User: A tryptophan lies among the hydrophobic strand residues and neighboring loops of a site on the anaerobic ribonucleoside-triphosphate reductase-activating protein from a Bacillota bacterium. I want to understand how a 68-residue minibinder fits there.

The target sequence is: MQVRLAGVKQESVTDGAGLRSVVYFQGCPHHCPGCHNPESHDPQAGYLCETGELLELLCNNQLIDGITLSGGEPLAQPDAALYLARAAKARGKSVWIYTGFTLEQVLQDDIKKSVLAYTDVLVDGTFVLAERDLSLPYRGSRNQRLLTRADWQA

The starting binder is: NNEEMYRMTLRQLKRKIKMLIKEYYEVEKSKSKNKKYKLKAIKKRIKVMKELYEEAKQMLEEVIKANQ

The two are predicted to dock like this:
């Protein structure tokens, strides 16, 4: 299937624990004031990539501990997010997802909820400039939460 | 906690660097026709991993300062 991207970073230590391949999704409905990547908001910008080819690019590096789905809003393209998360898990890679939706909102949407079955860590919540805290690992503002499977499987 | 996650990342990167160094010496001892190119590629990978290690270490130091 096709997925619209803003970009890829093949080796990152700042987008989750370990060494990660990062996918920056294009399109974001949240429109956070002070957003670090306002160019990622337009769902008609960026470029199209085939999900099977993207998976090979992300996971062909034996040194990678996992993938991170980030950028605009990964869960605005939930079928692509599901494909990548499931396929990465099948290859023994961990999955981190950054989303502007809250866990509670994700759990109300059947397709978005299905992605959590293949997610190890969810960083939820929109960026809130007034809550900005650069000392937080893997988060930009204090309202964002770093959640694990225990937080949604109970 | 946030410090523990960066410490885990540093430990994983150090392990990857050790693995690459071991691979370098194994290729260096081999009689491979592509030896020169293989050694250059591994050396580049080691350099990149060391740079990522320093980046993660800097992030840990910043977190420690922010928690004081």
């Amino acid at each position: 299937m096709q997925v619209r991207l803003a970009g890829v970073k093949q080796e990152s230590v700042t987008d989750g624990a370990g060494l990660r391949s990062v996918v920056y999704f294009q399109g974001c409905p949240h429109h956070c004031p002070g957003c670090h990547n306002p160019e990622s908001h337009d769902p008609q910008a960026g470029y199209l990539c085939e999900t099977g080819e993207l998976l090979e690019l992300l996971c062909n590096n034996q040194l990678i501990d996992g993938i991170t789905l980030s950028g605009g809003e990964p869960l605005a393209q939930p079928d692509a997010a599901l494909y990548l998360a499931r396929a990465a898990k099948a290859r023994g890679k961990s999955v981190w997802i950054y989303t502007g939706f809250t866990l509670e909102q994700v759990l109300q949407d059947d397709i978005k909820k299905s992605v959590l079955a293949y997610t190890d860590v969810l960083v939820d919540g929109t960026f809130v400039l007034a809550e900005r805290d650069l000392s937080l690992p893997y988060r930009g503002s204090r309202n964002q939460r770093l959640l694990t499977r225990a937080d949604w499987q109970a | 906690n946030n410090e523990e996650m960066y410490r885990m990342t540093l430990r994983q990167l150090k392990r990857k660097i050790k693995m690459l160094i071991k691979e370098y010496y194994e290729v260096e001892k081999s009689k491979s026709k592509n030896k020169k190119y293989k050694l250059k590629a591994i050396k580049k990978r080691i350099k990149v991993m060391k740079e990522l290690y320093e980046e993660a270490k800097q992030m840990l130091e910043e977190v420690i300062k922010a928690n004081q």

How do they meet?

Model: Every structure and outcome here comes from a structural model, so each is a plausible prediction that no measurement has verified. On the binder's first helix, Met5 lies against the target's Trp96, Tyr138 and Leu146, Thr9 hydrogen-bonds to the backbone of target Gly18, and Lys16 forms a salt bridge with target Asp65. On the second helix, Arg45 pairs with target Glu11. Side chains from both helices gather around the target's Val13 and Leu19.

User: Call the best design so far the template, beginning with this one. What does A66G do?

Model: Predicted binding is essentially unchanged. Binder Ala66, near the end of the second helix, touches target Ser135, while glycine has no side chain and keeps no steady contact. That small contact seems to contribute little, and the template stays as it is.

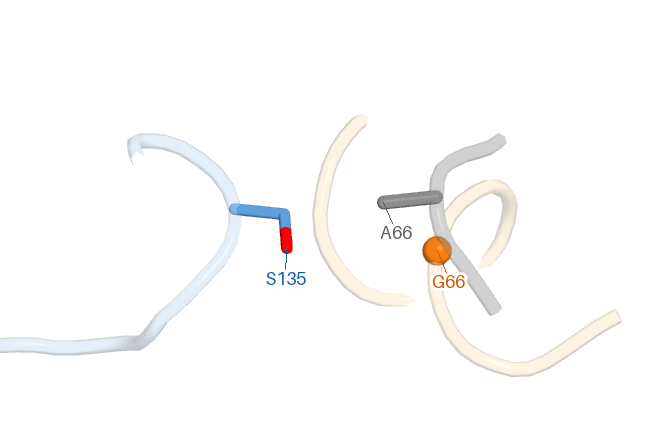
A66G beside target Ser135, with the old side chain in gray, the new residue in orange and the target's residues in blue. In every panel, a dashed line is a polar contact in that particular model; a bond that most other predictions lack is treated as absent in the text.

User: What about M5P with L13R?

Model: This design is predicted to bind worse. Binder Met5 rests on the target's Trp96 patch and Leu13 on target Val13 and Leu19, but with both replaced the model cannot place the binder reliably. Proline can disrupt a helix, and arginine brings charge to a nonpolar surface, so either could be responsible.

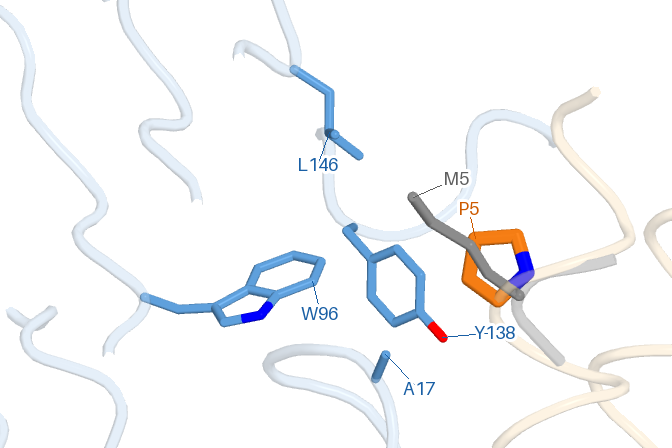
M5P laid onto the template's pose, near target Ala17, Trp96, Tyr138 and Leu146.

User: And L13F together with M19Q?

Model: The pair is a predicted loss. In the template, Leu13 meets target Val13 and Leu19, whereas binder Met19 only grazes target Leu63. Phenylalanine may be too bulky for the leucine's place, though the new pose is uncertain and the two substitutions cannot be separated.

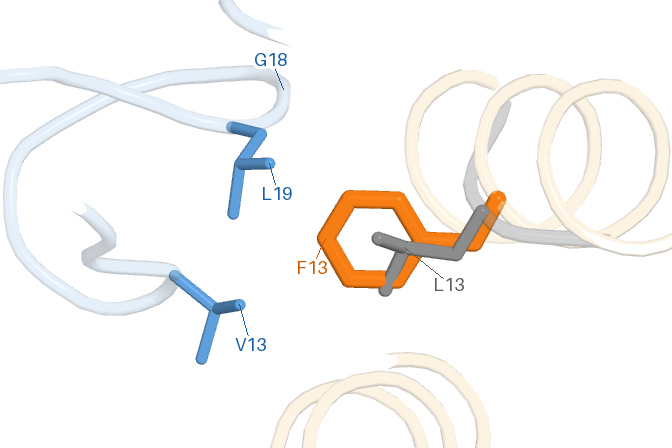
L13F with target Val13, Gly18 and Leu19.

User: How does L13D fare alone?

Model: It is far less likely to bind, by the model, and no dependable pose emerges. Aspartate puts a negative charge where binder Leu13 covers the target's Val13 and Leu19. Stripping water from a carboxylate without giving it a partner is costly, which probably explains the result.

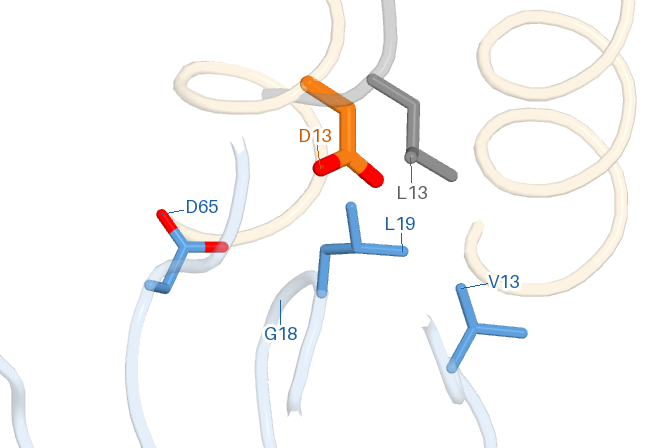
L13D with target Val13, Gly18, Leu19 and Asp65.

User: What happens with L52A, on the second helix?

Model: It is predicted to destabilize the complex. Binder Leu52 leans on target Val13, and with alanine the binder's placement becomes uncertain. A methyl group is probably too short to preserve that hydrophobic contact.

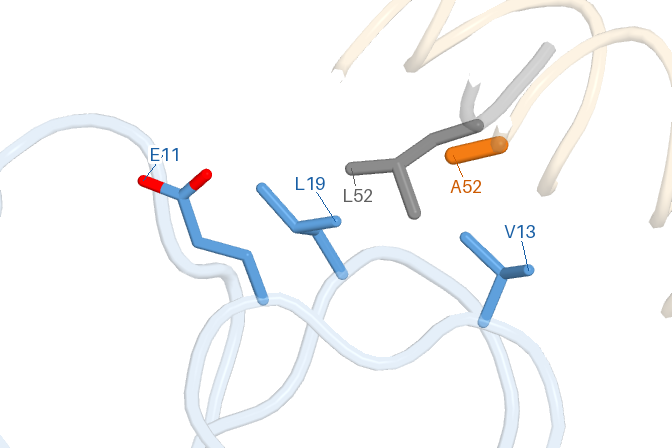
L52A with target Glu11, Val13 and Leu19.

User: How about T9Q and L13M?

Model: The model makes this design less likely to bind, so the starting sequence remains the template. Binder Thr9 fits against target Val13 and Gly18 and hydrogen-bonds to the latter's backbone, with binder Leu13 a helical turn away. Longer, more flexible side chains may spoil that close fit, but there is no trustworthy pose to show which matters.

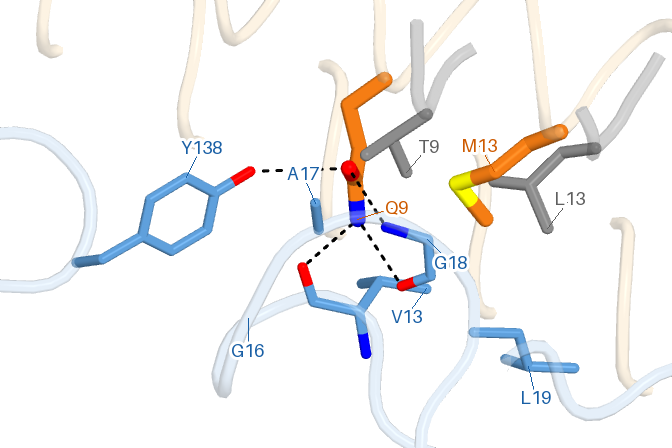
T9Q and L13M among target Val13, Gly16, Ala17, Gly18, Leu19 and Tyr138.

User: What do M5F and L52F do together?

Model: They bring a large predicted gain, and this design becomes the template. Binder Phe5 keeps methionine's contacts with target Trp96, Tyr138 and Leu146 and adds Ala17 and Val121. Binder Phe52 reaches beyond target Val13 to Glu11 and Leu19.

Elsewhere, binder Asn2 gains a hydrogen bond to target Arg139 and binder Gln12 meets target Asp65, while binder Ala56 leaves target Val13. The broad rings plausibly cover these largely hydrophobic patches more fully, although this comparison cannot divide the credit between them.

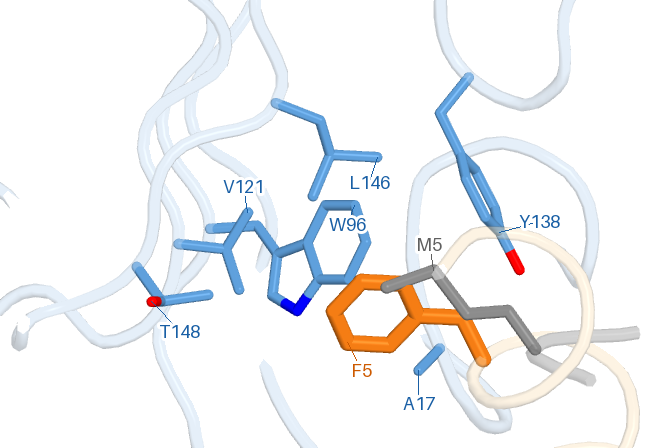
M5F among target Ala17, Trp96, Val121, Tyr138 and Leu146.

User: On that template, what about T9V with R45M?

Model: Predicted binding is much worse, and the model settles on no reliable arrangement. Valine resembles binder Thr9 in shape but lacks a hydroxyl to offer the backbone of target Gly18. Methionine cannot reproduce the salt bridge from binder Arg45 to target Glu11. Losing either polar interaction could contribute.

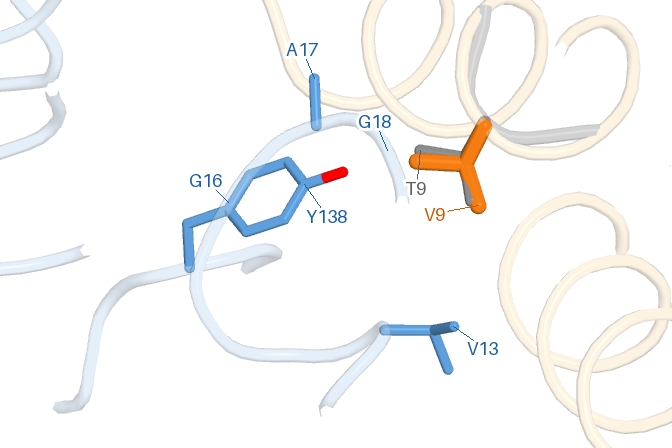
T9V laid onto the template's pose, near target Val13, Gly16, Ala17, Gly18 and Tyr138.

User: And R45E by itself?

Model: It is predicted to destabilize the complex greatly. Binder Arg45 pairs with target Glu11 and also lies along target Leu63. The new pose is unresolved, but reversing the charge would be expected to turn attraction to Glu11 into repulsion.

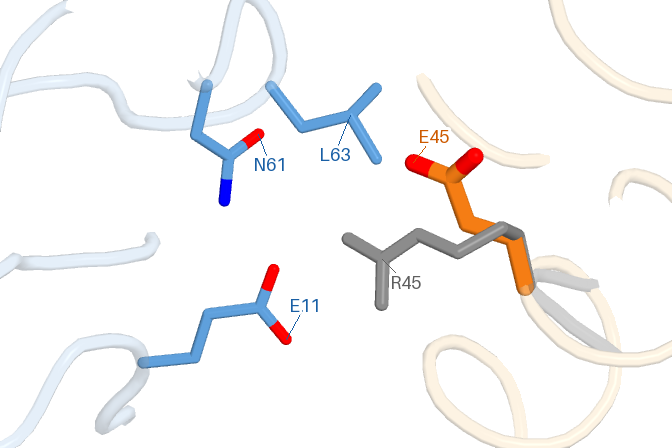
R45E laid onto the template's pose, near target Glu11, Asn61 and Leu63.

User: What follows from F52L plus M59Y?

Model: A predicted loss follows. Binder Leu52 retains target Val13 but gives up Glu11 and Leu19, while binder Tyr59 touches target Thr14 just as methionine does. Binder Ala56 regains target Val13, but binder Asn2 loses its hydrogen bond to target Arg139, and binder Phe5 slips from target Val121. Reduced coverage at position 52 is a reasonable explanation, though the tyrosine may also play a part.

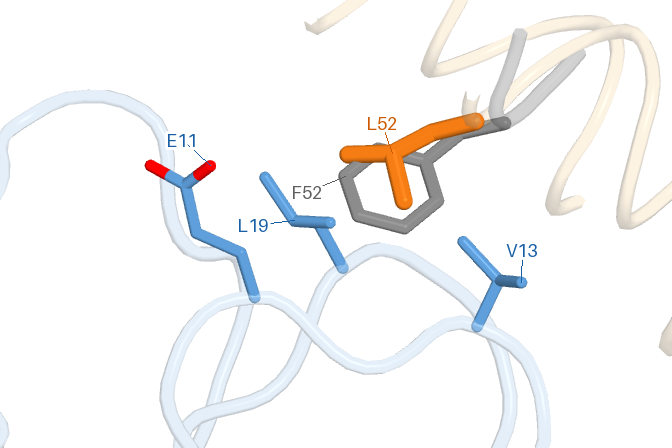
F52L with target Glu11, Val13 and Leu19.

User: How does the design with Q12E and M49T compare?

Model: By the model, it is much less likely to bind, and its position on the target is unclear. Binder Gln12 sits against target Asp65, so glutamate could bring like charges together. Binder Met49 spans target Leu19 and Leu63, which the shorter, more polar threonine may fail to cover.

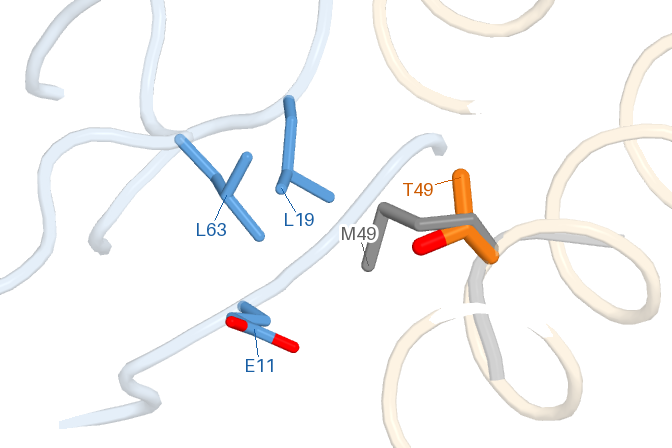
M49T laid onto the template's pose, near target Glu11, Leu19 and Leu63.

User: What about F5M with F52R?

Model: That is a large predicted loss. Binder Met5 no longer reaches target Ala17 or Val121, and binder Arg52 keeps only target Val13, forming no salt bridge with nearby Glu11. The binder's Ala56 and Ala66 regain target Val13 and Ser135, while its Gln12 and Val63 lose target Asp65 and Pro137. Removing both rings probably costs more than the alanine contacts return.

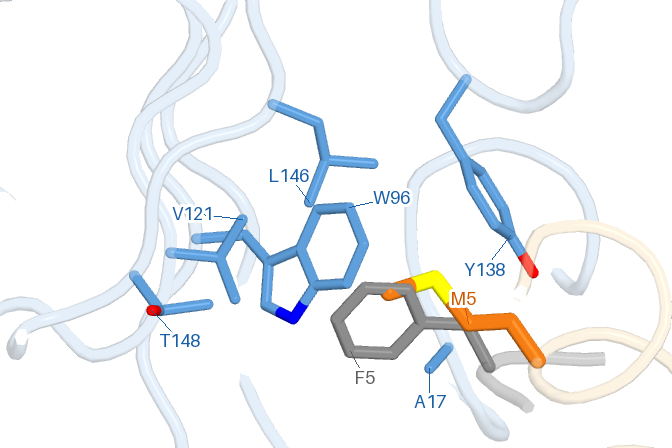
F5M among target Ala17, Trp96, Val121, Tyr138 and Leu146.

User: And T9S with F52A?

Model: This design is predicted to bind far worse, with no convincing pose. Serine keeps the hydroxyl of binder Thr9 but drops its methyl group, near target Val13 and Gly18. Alanine removes the ring that covers target Glu11, Val13 and Leu19. Both reduce nonpolar surface around Val13, a likely cause that cannot be assigned to either alone.

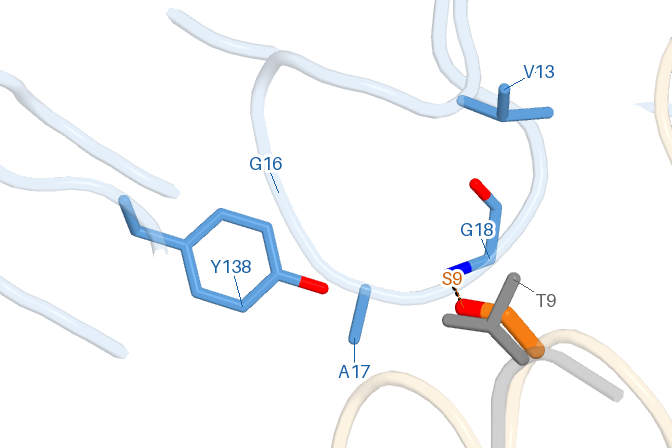
T9S with target Val13, Gly16, Ala17, Gly18 and Tyr138.

User: What does F52I do alone?

Model: It makes binding far less likely, by the model. Binder Ile52 still touches target Val13 and Leu19 but misses Glu11. Binder Met49 also loses target Leu63, while binder Leu13 picks up target Leu19. These modest shifts do not fully explain so large an effect. The flat ring may fit better than a branched side chain, since hydrophobicity alone appears insufficient.

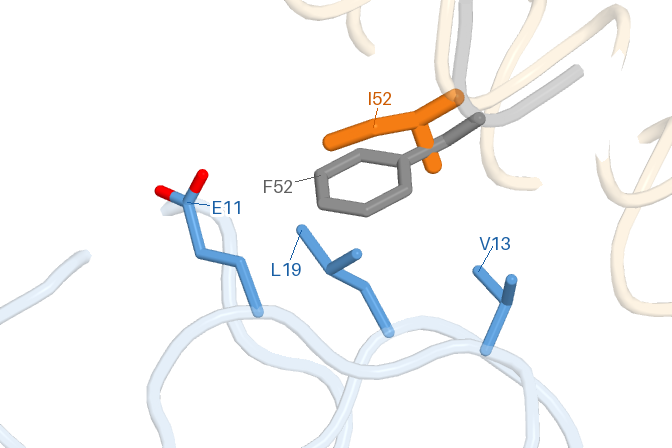
F52I with target Glu11, Val13 and Leu19.

User: And F5L?

Model: Leucine is predicted to bind worse. It retains target Tyr138 and Leu146 but loses Ala17, Trp96 and Val121, and binder Gln12 parts from target Asp65. It seems to lack the reach to span this patch as phenylalanine does.

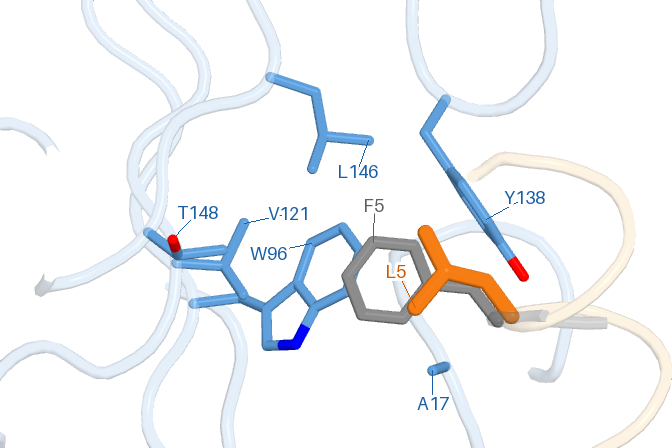
F5L among target Ala17, Trp96, Val121, Tyr138 and Leu146.

User: What is the effect of E23Q?

Model: There is no appreciable predicted change, and the substitution is not carried forward. Neither glutamate nor glutamine at this position on the binder's first helix keeps a contact with the target, so the charge probably matters little to the interface.

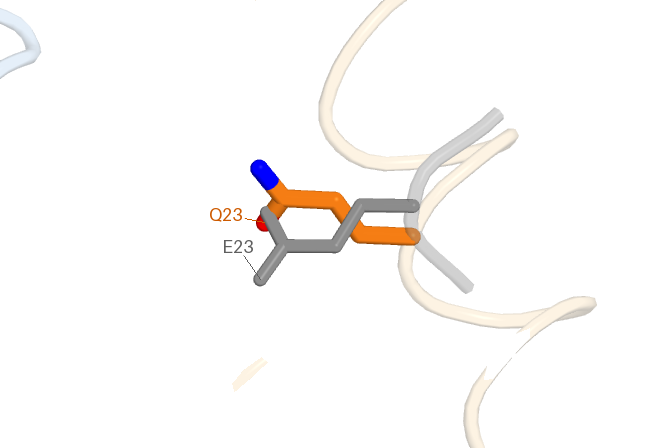
E23Q, with no target residue close enough to be drawn.

User: How about M8Y?

Model: It is predicted to stabilize the complex, and it joins the template. Binder Met8, on the first helix, has no lasting contact with the target, whereas tyrosine lies against target Ala17 and Gly18. These small loop residues leave the backbone accessible, and a flat ring plausibly extends the interface by resting over them.

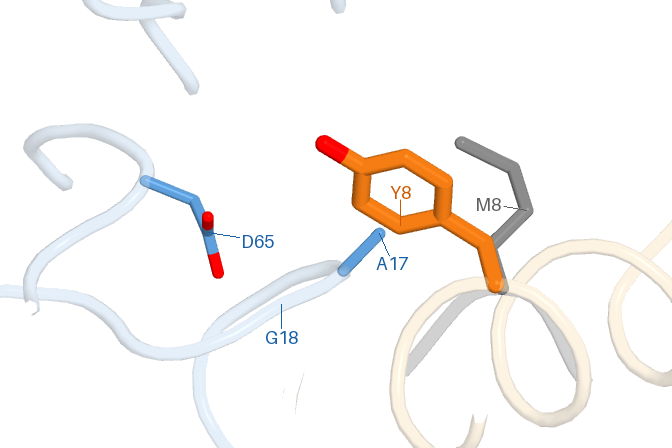
M8Y with target Ala17, Gly18 and Asp65.

User: What do Y6L and V63H do?

Model: Together they are predicted to bind better, and both enter the template. Binder Leu6 meets target Pro137 and Tyr138, as tyrosine does, and binder His63 on the second helix meets target Pro137, as valine does. With the same partners before and after, the contacts do not explain the gain or show which substitution supplies it.

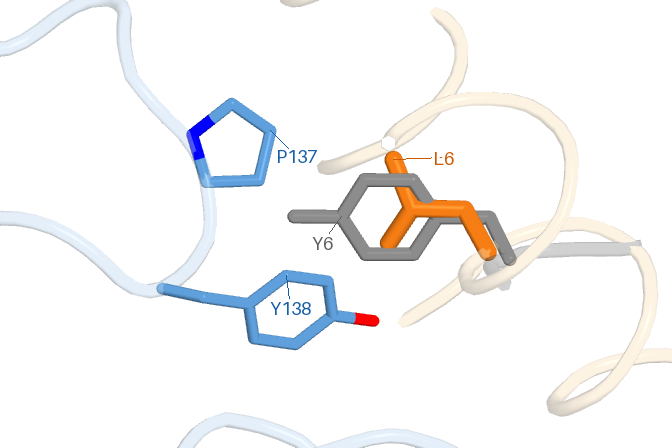
Y6L with target Pro137 and Tyr138.

User: What happens with F5R?

Model: The predicted loss is large, so the template keeps Phe5. Arginine still lies against target Ala17, Trp96 and Tyr138 but loses Val121 and Leu146. Although arginine can interact favorably with aromatic rings, its charged tip probably suits the aliphatic part of this patch poorly.

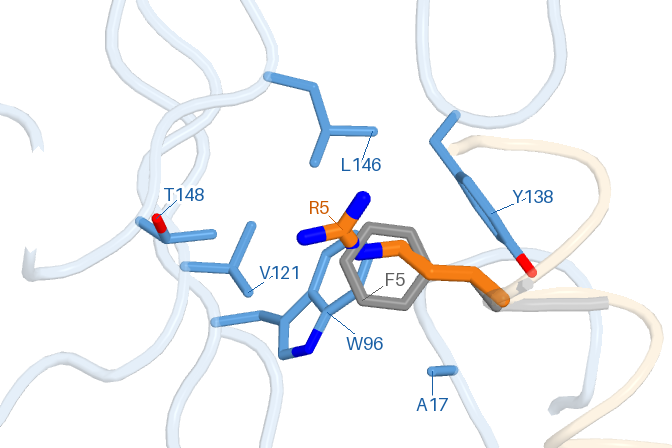
F5R among target Ala17, Trp96, Val121, Tyr138 and Leu146.

User: Which design is best overall?

Model: It is the one carrying M5F, Y6L, M8Y, L52F and V63H. It is predicted to bind far better than the start, and the model is confident about its interface.

Its sequence is: NNEEFLRYTLRQLKRKIKMLIKEYYEVEKSKSKNKKYKLKAIKKRIKVMKEFYEEAKQMLEEHIKANQ

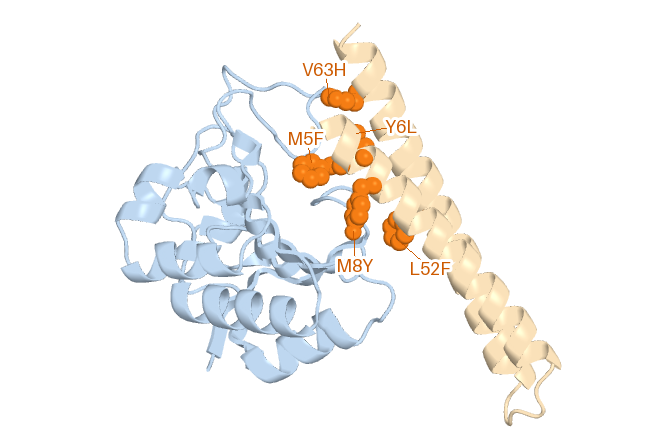
The whole final complex, with the target in pale blue, the binder in pale orange and the side chains that differ from the start as orange spheres.

User: So what does this target want from a binder?

Model: The predictions favor phenylalanine at binder position 5, across the target's Trp96 patch, and at position 52, over target Glu11, Val13 and Leu19. Tyrosine at binder position 8 adds coverage of the target's Ala17 and Gly18. Binder Leu6 and His63 are favored as a pair beside target Pro137.

Around these, the predictions support keeping the binder's Leu13 against target Val13 and its positive Arg45 opposite target Glu11. Binder Thr9, with its hydrogen bond to the target backbone, neutral Gln12 and hydrophobic Met49 also look worth keeping, though they change only alongside other substitutions. Binder Lys16 retains its modelled salt bridge to target Asp65, but its importance is untested.

The predictions disfavor smaller or nonaromatic side chains at binder positions 5 and 52, charges on the hydrophobic patches, and an acidic residue facing the target's Glu11.